User: The target is the Hpt protein from Halorhodospira: MSDRPVIDLEELLDNIGRDEQLADMLLERIQQDLPVRLATLRDALDRGDPEAAHQVSHPIKGALASVRAVEARECARNLDDAARTGDLATARACLPGLEQAAERLEAAIKARRARTS

The starting design is a 93-residue minibinder: KNYLPKKIDLSKFKSISDLIFFLLGEYLRAFREVEEKGEDFEEVKKQAEEQLEEVGKDPKFKKVAEELKKALEEVKGNLKEAMKKLMDVFFSQ

Computed backbone of the complex, before any changes:
């Protein structure tokens, strides 16, 4: 999919009865929570603690899937799979990609909020 | 007044997250209507808790239904707080 959106907004809206206010509230919550959760994830990986990393990455993966953050969800899934099996080298290698996808997600949320405010 | 259906066909939901998203949408609509019309916010809470009691009869959803009911008990009577509490449950899954 060469032109994948950062957020599959149509799928998100379809899943919640096309309620744009709810979609914006969910996206704003992700924008507020994700940086803190990523910092916690980085700290767990820096300590070499794959179980702690998995405990953080698993809900990150779920939240990103639910708001239909296409790239970020895939990055989180890859990291979570590695953390779940104790593969620290792979989990650490996945983190920069996840952080970059999260930056693009934040930019997309801010752009949408500016356009709808 | 009936703001929410008493029963939901749970077989339609592929995951707990899909159910929570559906419920968030229904509850947002109901709470928004009450707030706009100056109606009784507690009546929507009551109906949501009754609906969640039915949802919780399904073992697959029992735990999340209990968490959502607990979150609703903490709501202080406005739309923003209601949605914040319910989204806390969603993002903890």
């Amino acid at each position: 999919m060469s032109d994948r959106p950062v957020i599959d907004l149509e799928e998100l809206l379809d899943n919640i009865g096309r309620d744009e206010q709810l979609a914006d509230m969910l996206l704003e919550r992700i924008q507020q929570d994700l940086p803190v959760r990523l910092a916690t994830l980085r700290d767990a990986l820096d300590r070499g603690d794959p179980e702690a990393a998995h405990q953080v990455s698993h809900p990150i993966k779920g939240a990103l899937a639910s708001v239909r953050a296409v790239e970020a969800r895939e990055c989180a899934r890859n990291l979570d799979d590695a953390a779940r099996t104790g593969d620290l080298a792979t989990a650490r290698a996945c983190l920069p990609g996840l952080e970059q996808a999260a930056e693009r997600l934040e930019a997309a949320i801010k752009a949408r909020r500016a356009r709808t405010s | 007044k009936n703001y929410l259906p008493k029963k939901i066909d749970l077989s339609k939901f592929k995951s707990i997250s899909d159910l929570i998203f559906f419920l968030l949408g229904e509850y947002l609509r109901a709470f928004r209507e009450v707030e706009e019309k100056g109606e009784d916010f507690e009546e929507v809470k009551k109906q949501a808790e009754e609906q969640l009691e039915e949802v919780g009869k399904d073992p697959k959803f029992k735990k999340v239904a209990e968490e959502l009911k607990k979150a609703l008990e903490e709501v202080k009577g406005n739309l923003k707080e209601a949605m914040k509490k319910l989204m806390d449950v969603f993002f903890s899954q």

How does it sit?

Reply: All structures and outcomes here are computed, not measured. On binder helix 1, Phe21 lies against target Leu12, Asn15, Ile16, Leu26 and Ser66, while Leu24 and Leu28 cover target Leu22. Binder Asp18 forms a salt bridge with target Arg68, and binder Arg32 engages target Asp19 and Gln21.

On binder helix 4, Met83 and Met87 meet target Met25, Asp88 pairs with target Arg29, Phe90 touches target Ser66, and Phe91 rests against target Leu26, Arg29, Ile30 and Ala63.

User: Is the F21R plus R32H variant worth pursuing for binding?

Reply: No, it is predicted to bind worse, so the start remains the incumbent, the best design so far. The variant cannot be placed reliably. It puts charge into a largely nonpolar contact and removes the arginine paired with target Asp19; either could hurt.

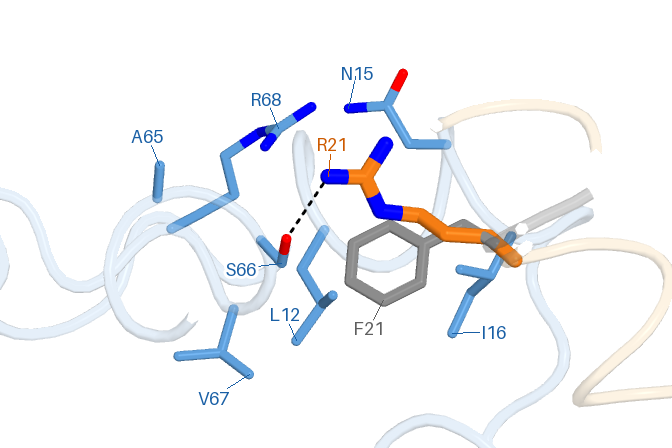
F21R near target Leu12, Asn15, Ile16 and Ser66, with the old side chain gray, the new orange and target residues blue. Each close-up shows one of several predicted models, with close polar atoms joined by dashes; only those that persist from model to model count as bonds in the text.

User: Does L79Y render the binder less effective?

Reply: No, it is predicted to be about equally effective, and is not kept. Binder Leu79 has no steady contact, and tyrosine only grazes target Gln21 and Met25. Elsewhere, binder Phe91 gains a backbone hydrogen bond to target Arg37, and binder Asp18 loses its salt bridge.

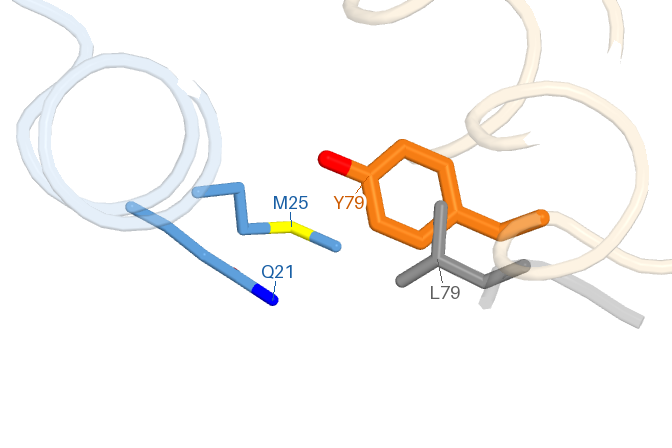
L79Y beside target Gln21 and Met25.

User: Does the F91V variant lose affinity?

Reply: Yes, predicted affinity falls, so binder Phe91 stays. No dependable pose emerges, but valine is probably too short to replace a ring spanning target Leu26, Arg29, Ile30 and Ala63.

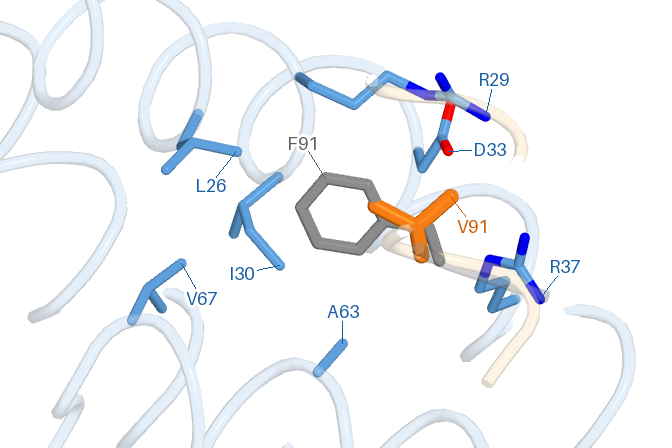
F91V laid onto the earlier pose, near target Leu26, Arg29, Ile30 and Ala63.

User: Which binds more tightly, M87I or the incumbent?

Reply: Neither; the predictions look equivalent, and the incumbent stays. Isoleucine covers target Met25 and Leu26 as methionine does, which may explain the tie, though binder Asp18 again loses its salt bridge.

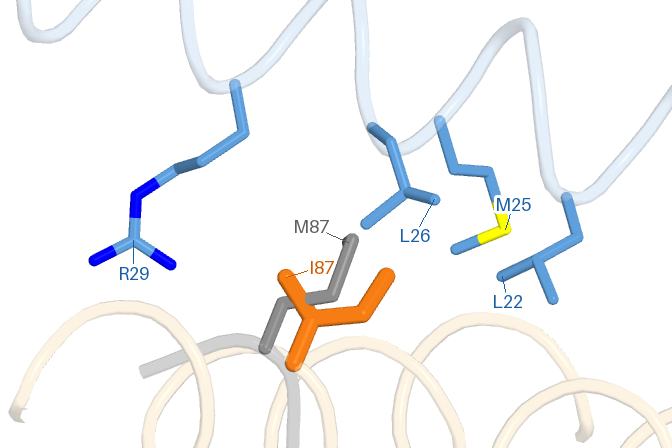
M87I beside target Met25 and Leu26.

User: Does binding get worse or better with F21L?

Reply: Better, by prediction, and this variant becomes the incumbent. Leucine keeps the contacts with target Ile16, Leu26 and Ser66 but gives up Leu12 and Asn15. It may fit this patch more comfortably than a rigid ring.

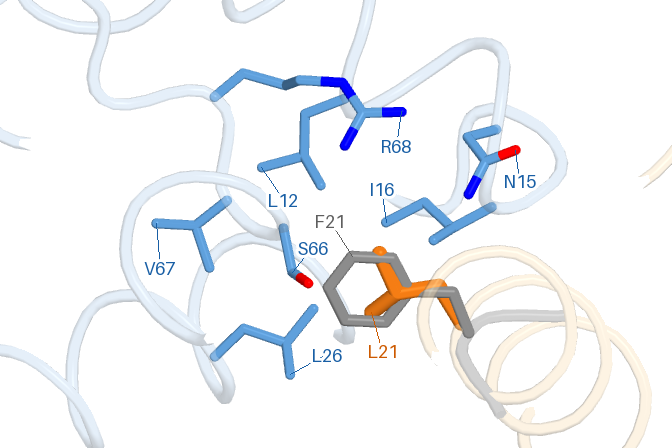
F21L among target Leu12, Asn15, Ile16, Leu26 and Ser66.

User: Is D18E worth pursuing?

Reply: Yes, it is predicted to bind better and is carried forward. Aspartate pairs with target Arg68, whereas the longer glutamate finds no steady partner, so the contacts do not explain the gain.

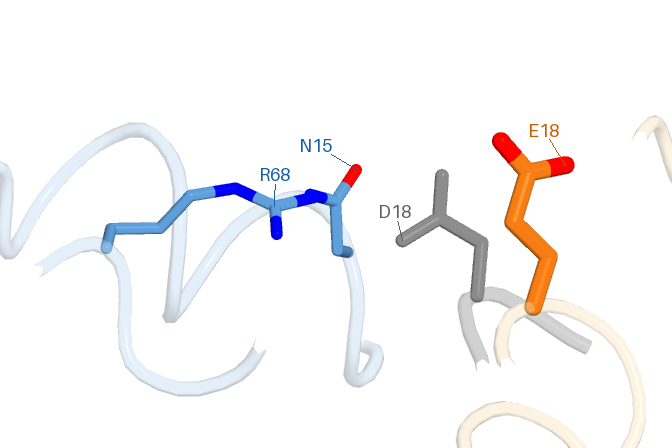
D18E near target Asn15 and Arg68.

User: Does L21V make the binder less effective?

Reply: Yes, far less effective in the prediction, so leucine stays. In the incumbent it touches target Ile16 and Leu26, while valine reaches only Ile16. Being one carbon shorter, valine seems unable to span the patch.

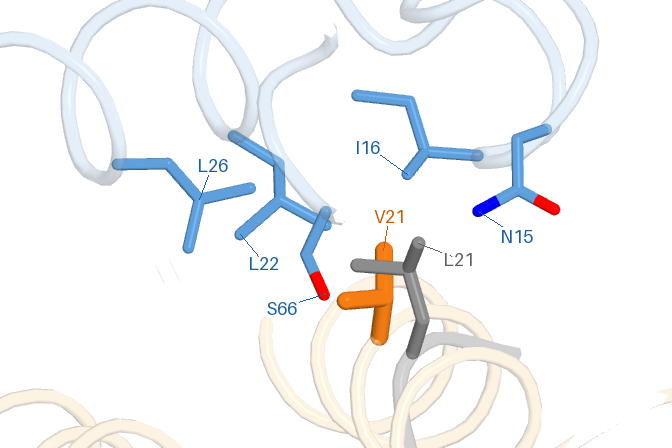
L21V beside target Ile16 and Leu26.

User: Does L21N with R32S lose affinity?

Reply: Yes, the predicted loss is large, and both are dropped. The variant's pose is uncertain. Polar asparagine probably suits target Ile16 and Leu26 poorly, and serine cannot keep the salt bridge to target Asp19, but this trial cannot separate the two.

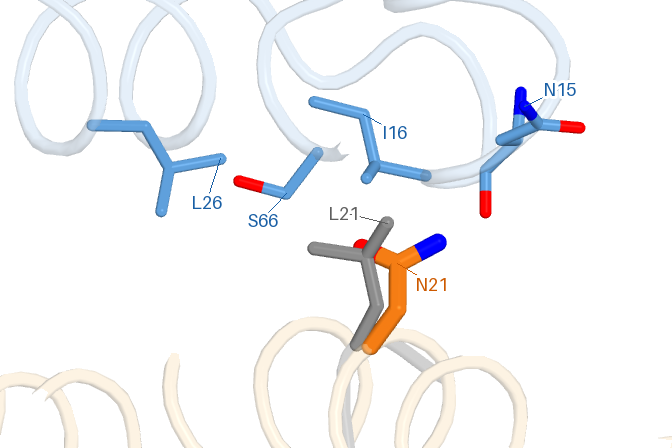
L21N laid onto the earlier pose, near target Ile16 and Leu26.

User: Compare M87F with the incumbent: which binds more tightly?

Reply: The incumbent is predicted to, and it stays. Phenylalanine adds target Leu22 to the contacts with target Met25 and Leu26, but its ring may be too bulky to seat well.

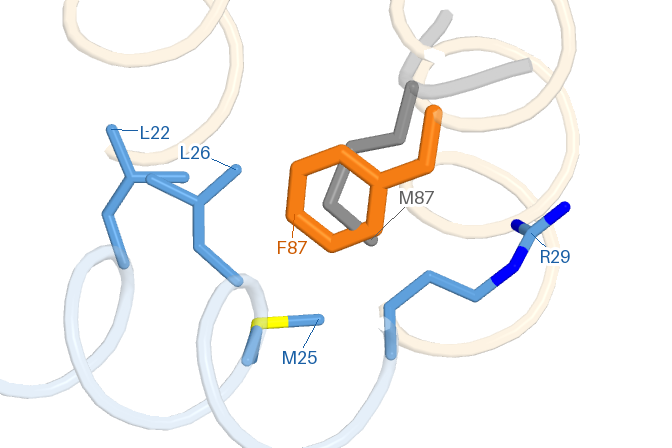
M87F beside target Leu22, Met25 and Leu26.

User: Is binding worse or better with L28H?

Reply: Most likely neither, the prediction says, so the incumbent stands. Leucine lies against target Gln21 and Leu22; histidine keeps both and hydrogen-bonds to target Asp19 and Gln21. Binder Leu24 parts from target Leu22, perhaps offsetting those bonds.

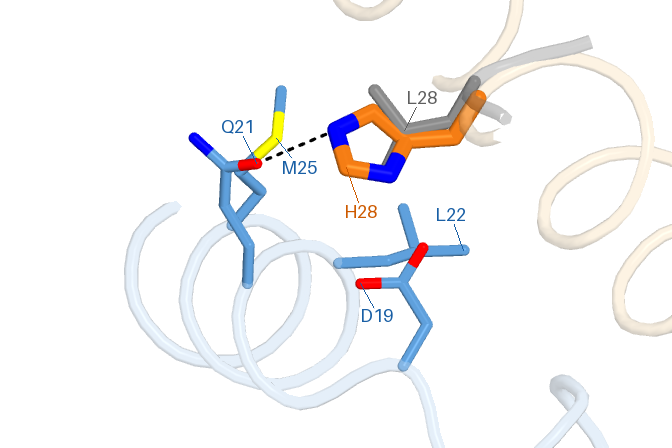
L28H beside target Asp19, Gln21 and Leu22.

User: Is L28H together with M87I worth pursuing?

Reply: Not for binding, which is predicted to be about unchanged, so the pair is set aside. Binder His28 hydrogen-bonds to target Asp19, and binder Ile87 reaches target Arg29 as well as Met25 and Leu26. Binder Leu24 again loses target Leu22.

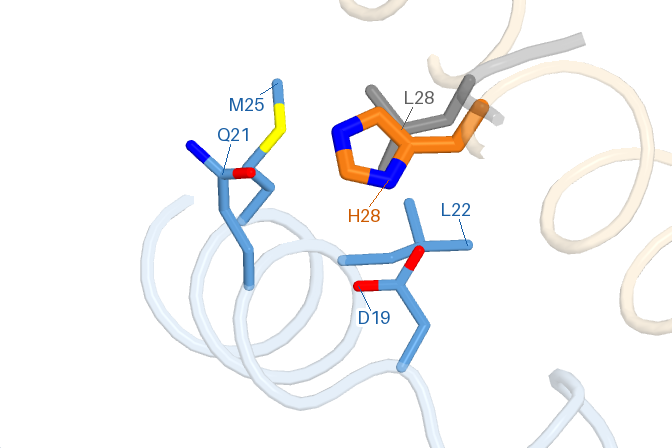
L28H near target Asp19, Gln21, Leu22 and Met25.

User: Does M83W render the binder less effective?

Reply: Yes, computed binding is far worse, and methionine stays. It touches only target Met25, while tryptophan also reaches target Leu22 and Leu26. The large ring may displace its neighbours: despite new contacts elsewhere, binder Met87 loses target Met25 and binder Phe91 loses target Leu26.

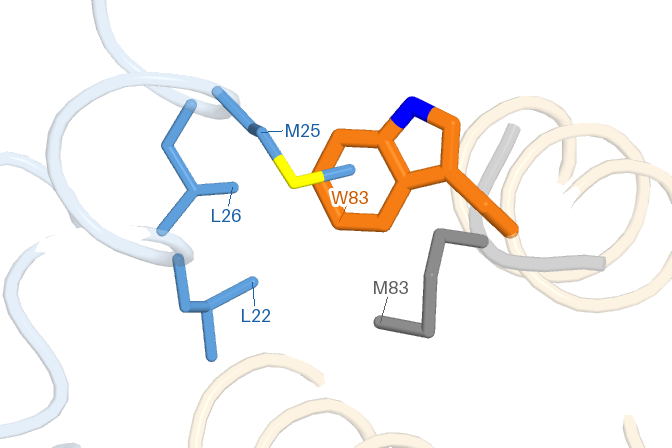
M83W beside target Leu22, Met25 and Leu26.

User: Does K84E with F90L lose affinity?

Reply: No, it gains predicted affinity and becomes the incumbent. Binder position 84 only brushes target Arg29 either way, though a negative charge should suit that neighbour better. Binder Leu90 keeps target Ser66 but gives up target Leu26, and binder Leu21 regains target Ser66. Neither substitution can be credited alone.

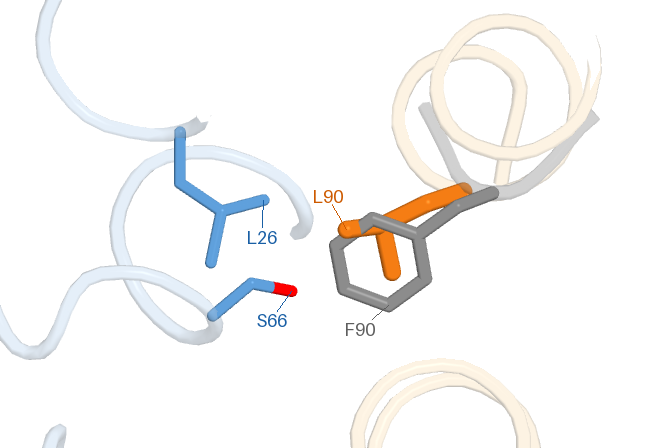
F90L beside target Leu26 and Ser66.

User: Which binds more tightly, L21S with S92I or the incumbent?

Reply: The incumbent, by a wide predicted margin, so it stays. Binder Ser21 keeps target Ser66 but loses target Ile16 and Leu26, while binder position 92 skims target Pro59 before and after. Lost nonpolar contact is a plausible cause, though the substitutions are not tested separately.

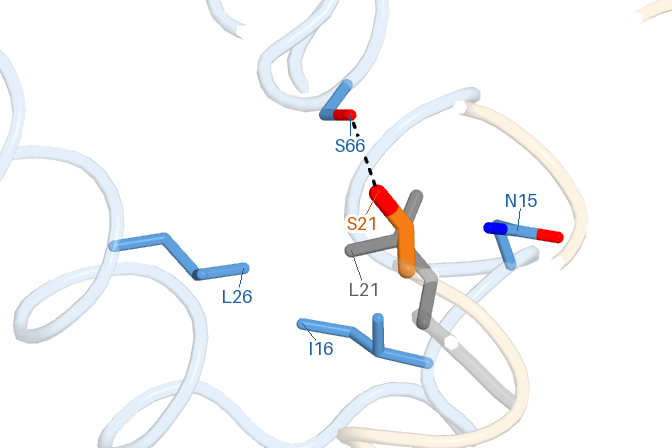
L21S beside target Ile16, Leu26 and Ser66.

User: Does binding get worse or better with M87W?

Reply: Far worse, by prediction, and it is dropped. Tryptophan leaves target Met25, keeps Leu26, reaches Arg29, Ile30 and Val67, and hydrogen-bonds to target Asp33. Meanwhile binder Phe91 loses target Leu26 and the helix 1 contacts shift, suggesting that the bulk disturbs the surrounding fit.

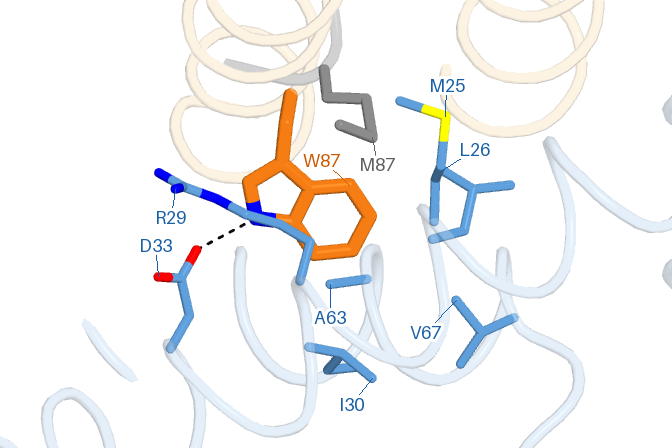
M87W among target Met25, Leu26, Arg29, Ile30, Asp33 and Val67.

User: Is S17D with L28H worth pursuing?

Reply: Yes, it is predicted to bind better, and both are kept. Binder Ser17 only grazes target Ser66, whereas aspartate forms a salt bridge with target Arg68. Binder His28 trades contact with target Leu22 for a hydrogen bond to target Asp19, and binder Leu21 shifts from target Leu26 and Ser66 to Asn15. The earlier tie for L28H makes the salt bridge a tempting explanation, but S17D is never tried alone, so the gain belongs to the pair.

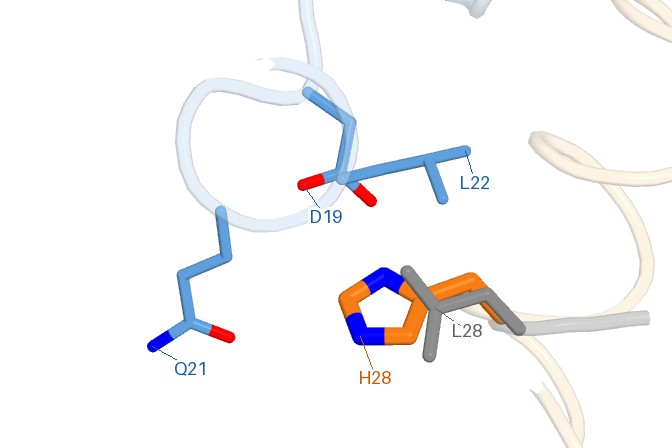
L28H near target Asp19, Gln21 and Leu22.

User: Does M87Q make the binder less effective?

Reply: No, it is modelled as about equally effective, and methionine stays. Methionine here touches target Met25, Leu26 and Arg29, and glutamine only Leu26. Their similar length suggests that size matters more than polarity at this position.

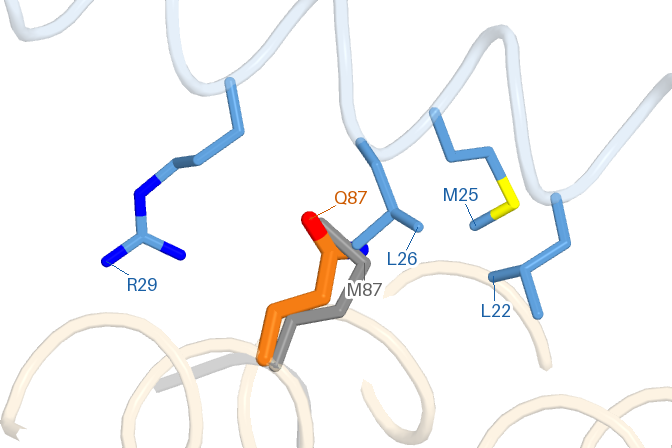
M87Q beside target Met25, Leu26 and Arg29.

User: Which design is best overall?

Reply: The one carrying S17D, D18E, F21L, L28H, K84E and F90L, which has a confidently modelled interface and is predicted to bind far better than the start: KNYLPKKIDLSKFKSIDELILFLLGEYHRAFREVEEKGEDFEEVKKQAEEQLEEVGKDPKFKKVAEELKKALEEVKGNLKEAMEKLMDVLFSQ

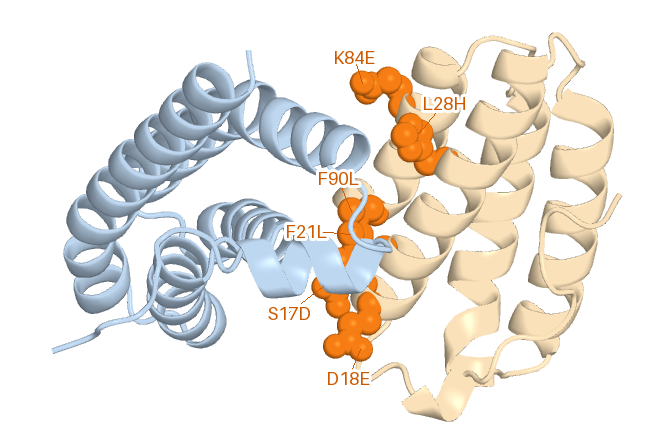
The final complex, with the target pale blue, the binder pale orange and side chains that differ from the start as orange spheres.

User: What does this target want from a binder?

Reply: The predictions favor nonpolar side chains of well-matched size at the centre. At binder position 21, against target Ile16, leucine beats phenylalanine and far outdoes valine; polar or charged residues there fare poorly, though all come with a second substitution. Binder position 91 prefers phenylalanine to valine against target Leu26, Ile30 and Ala63. Methionine suits binder positions 83 and 87 over target Met25, and 87 also accepts isoleucine or glutamine.

Around that centre, the favored design sets binder Asp17 against target Arg68, binder Glu84 and Asp88 against target Arg29, binder His28 against target Asp19, and binder Leu90 against target Ser66, although none is shown to help alone. Glutamate is favored at binder position 18 for unclear reasons.

The predictions argue against tryptophan at binder position 83 and either phenylalanine or tryptophan at 87. These rings touch more of the target, yet computed binding falls.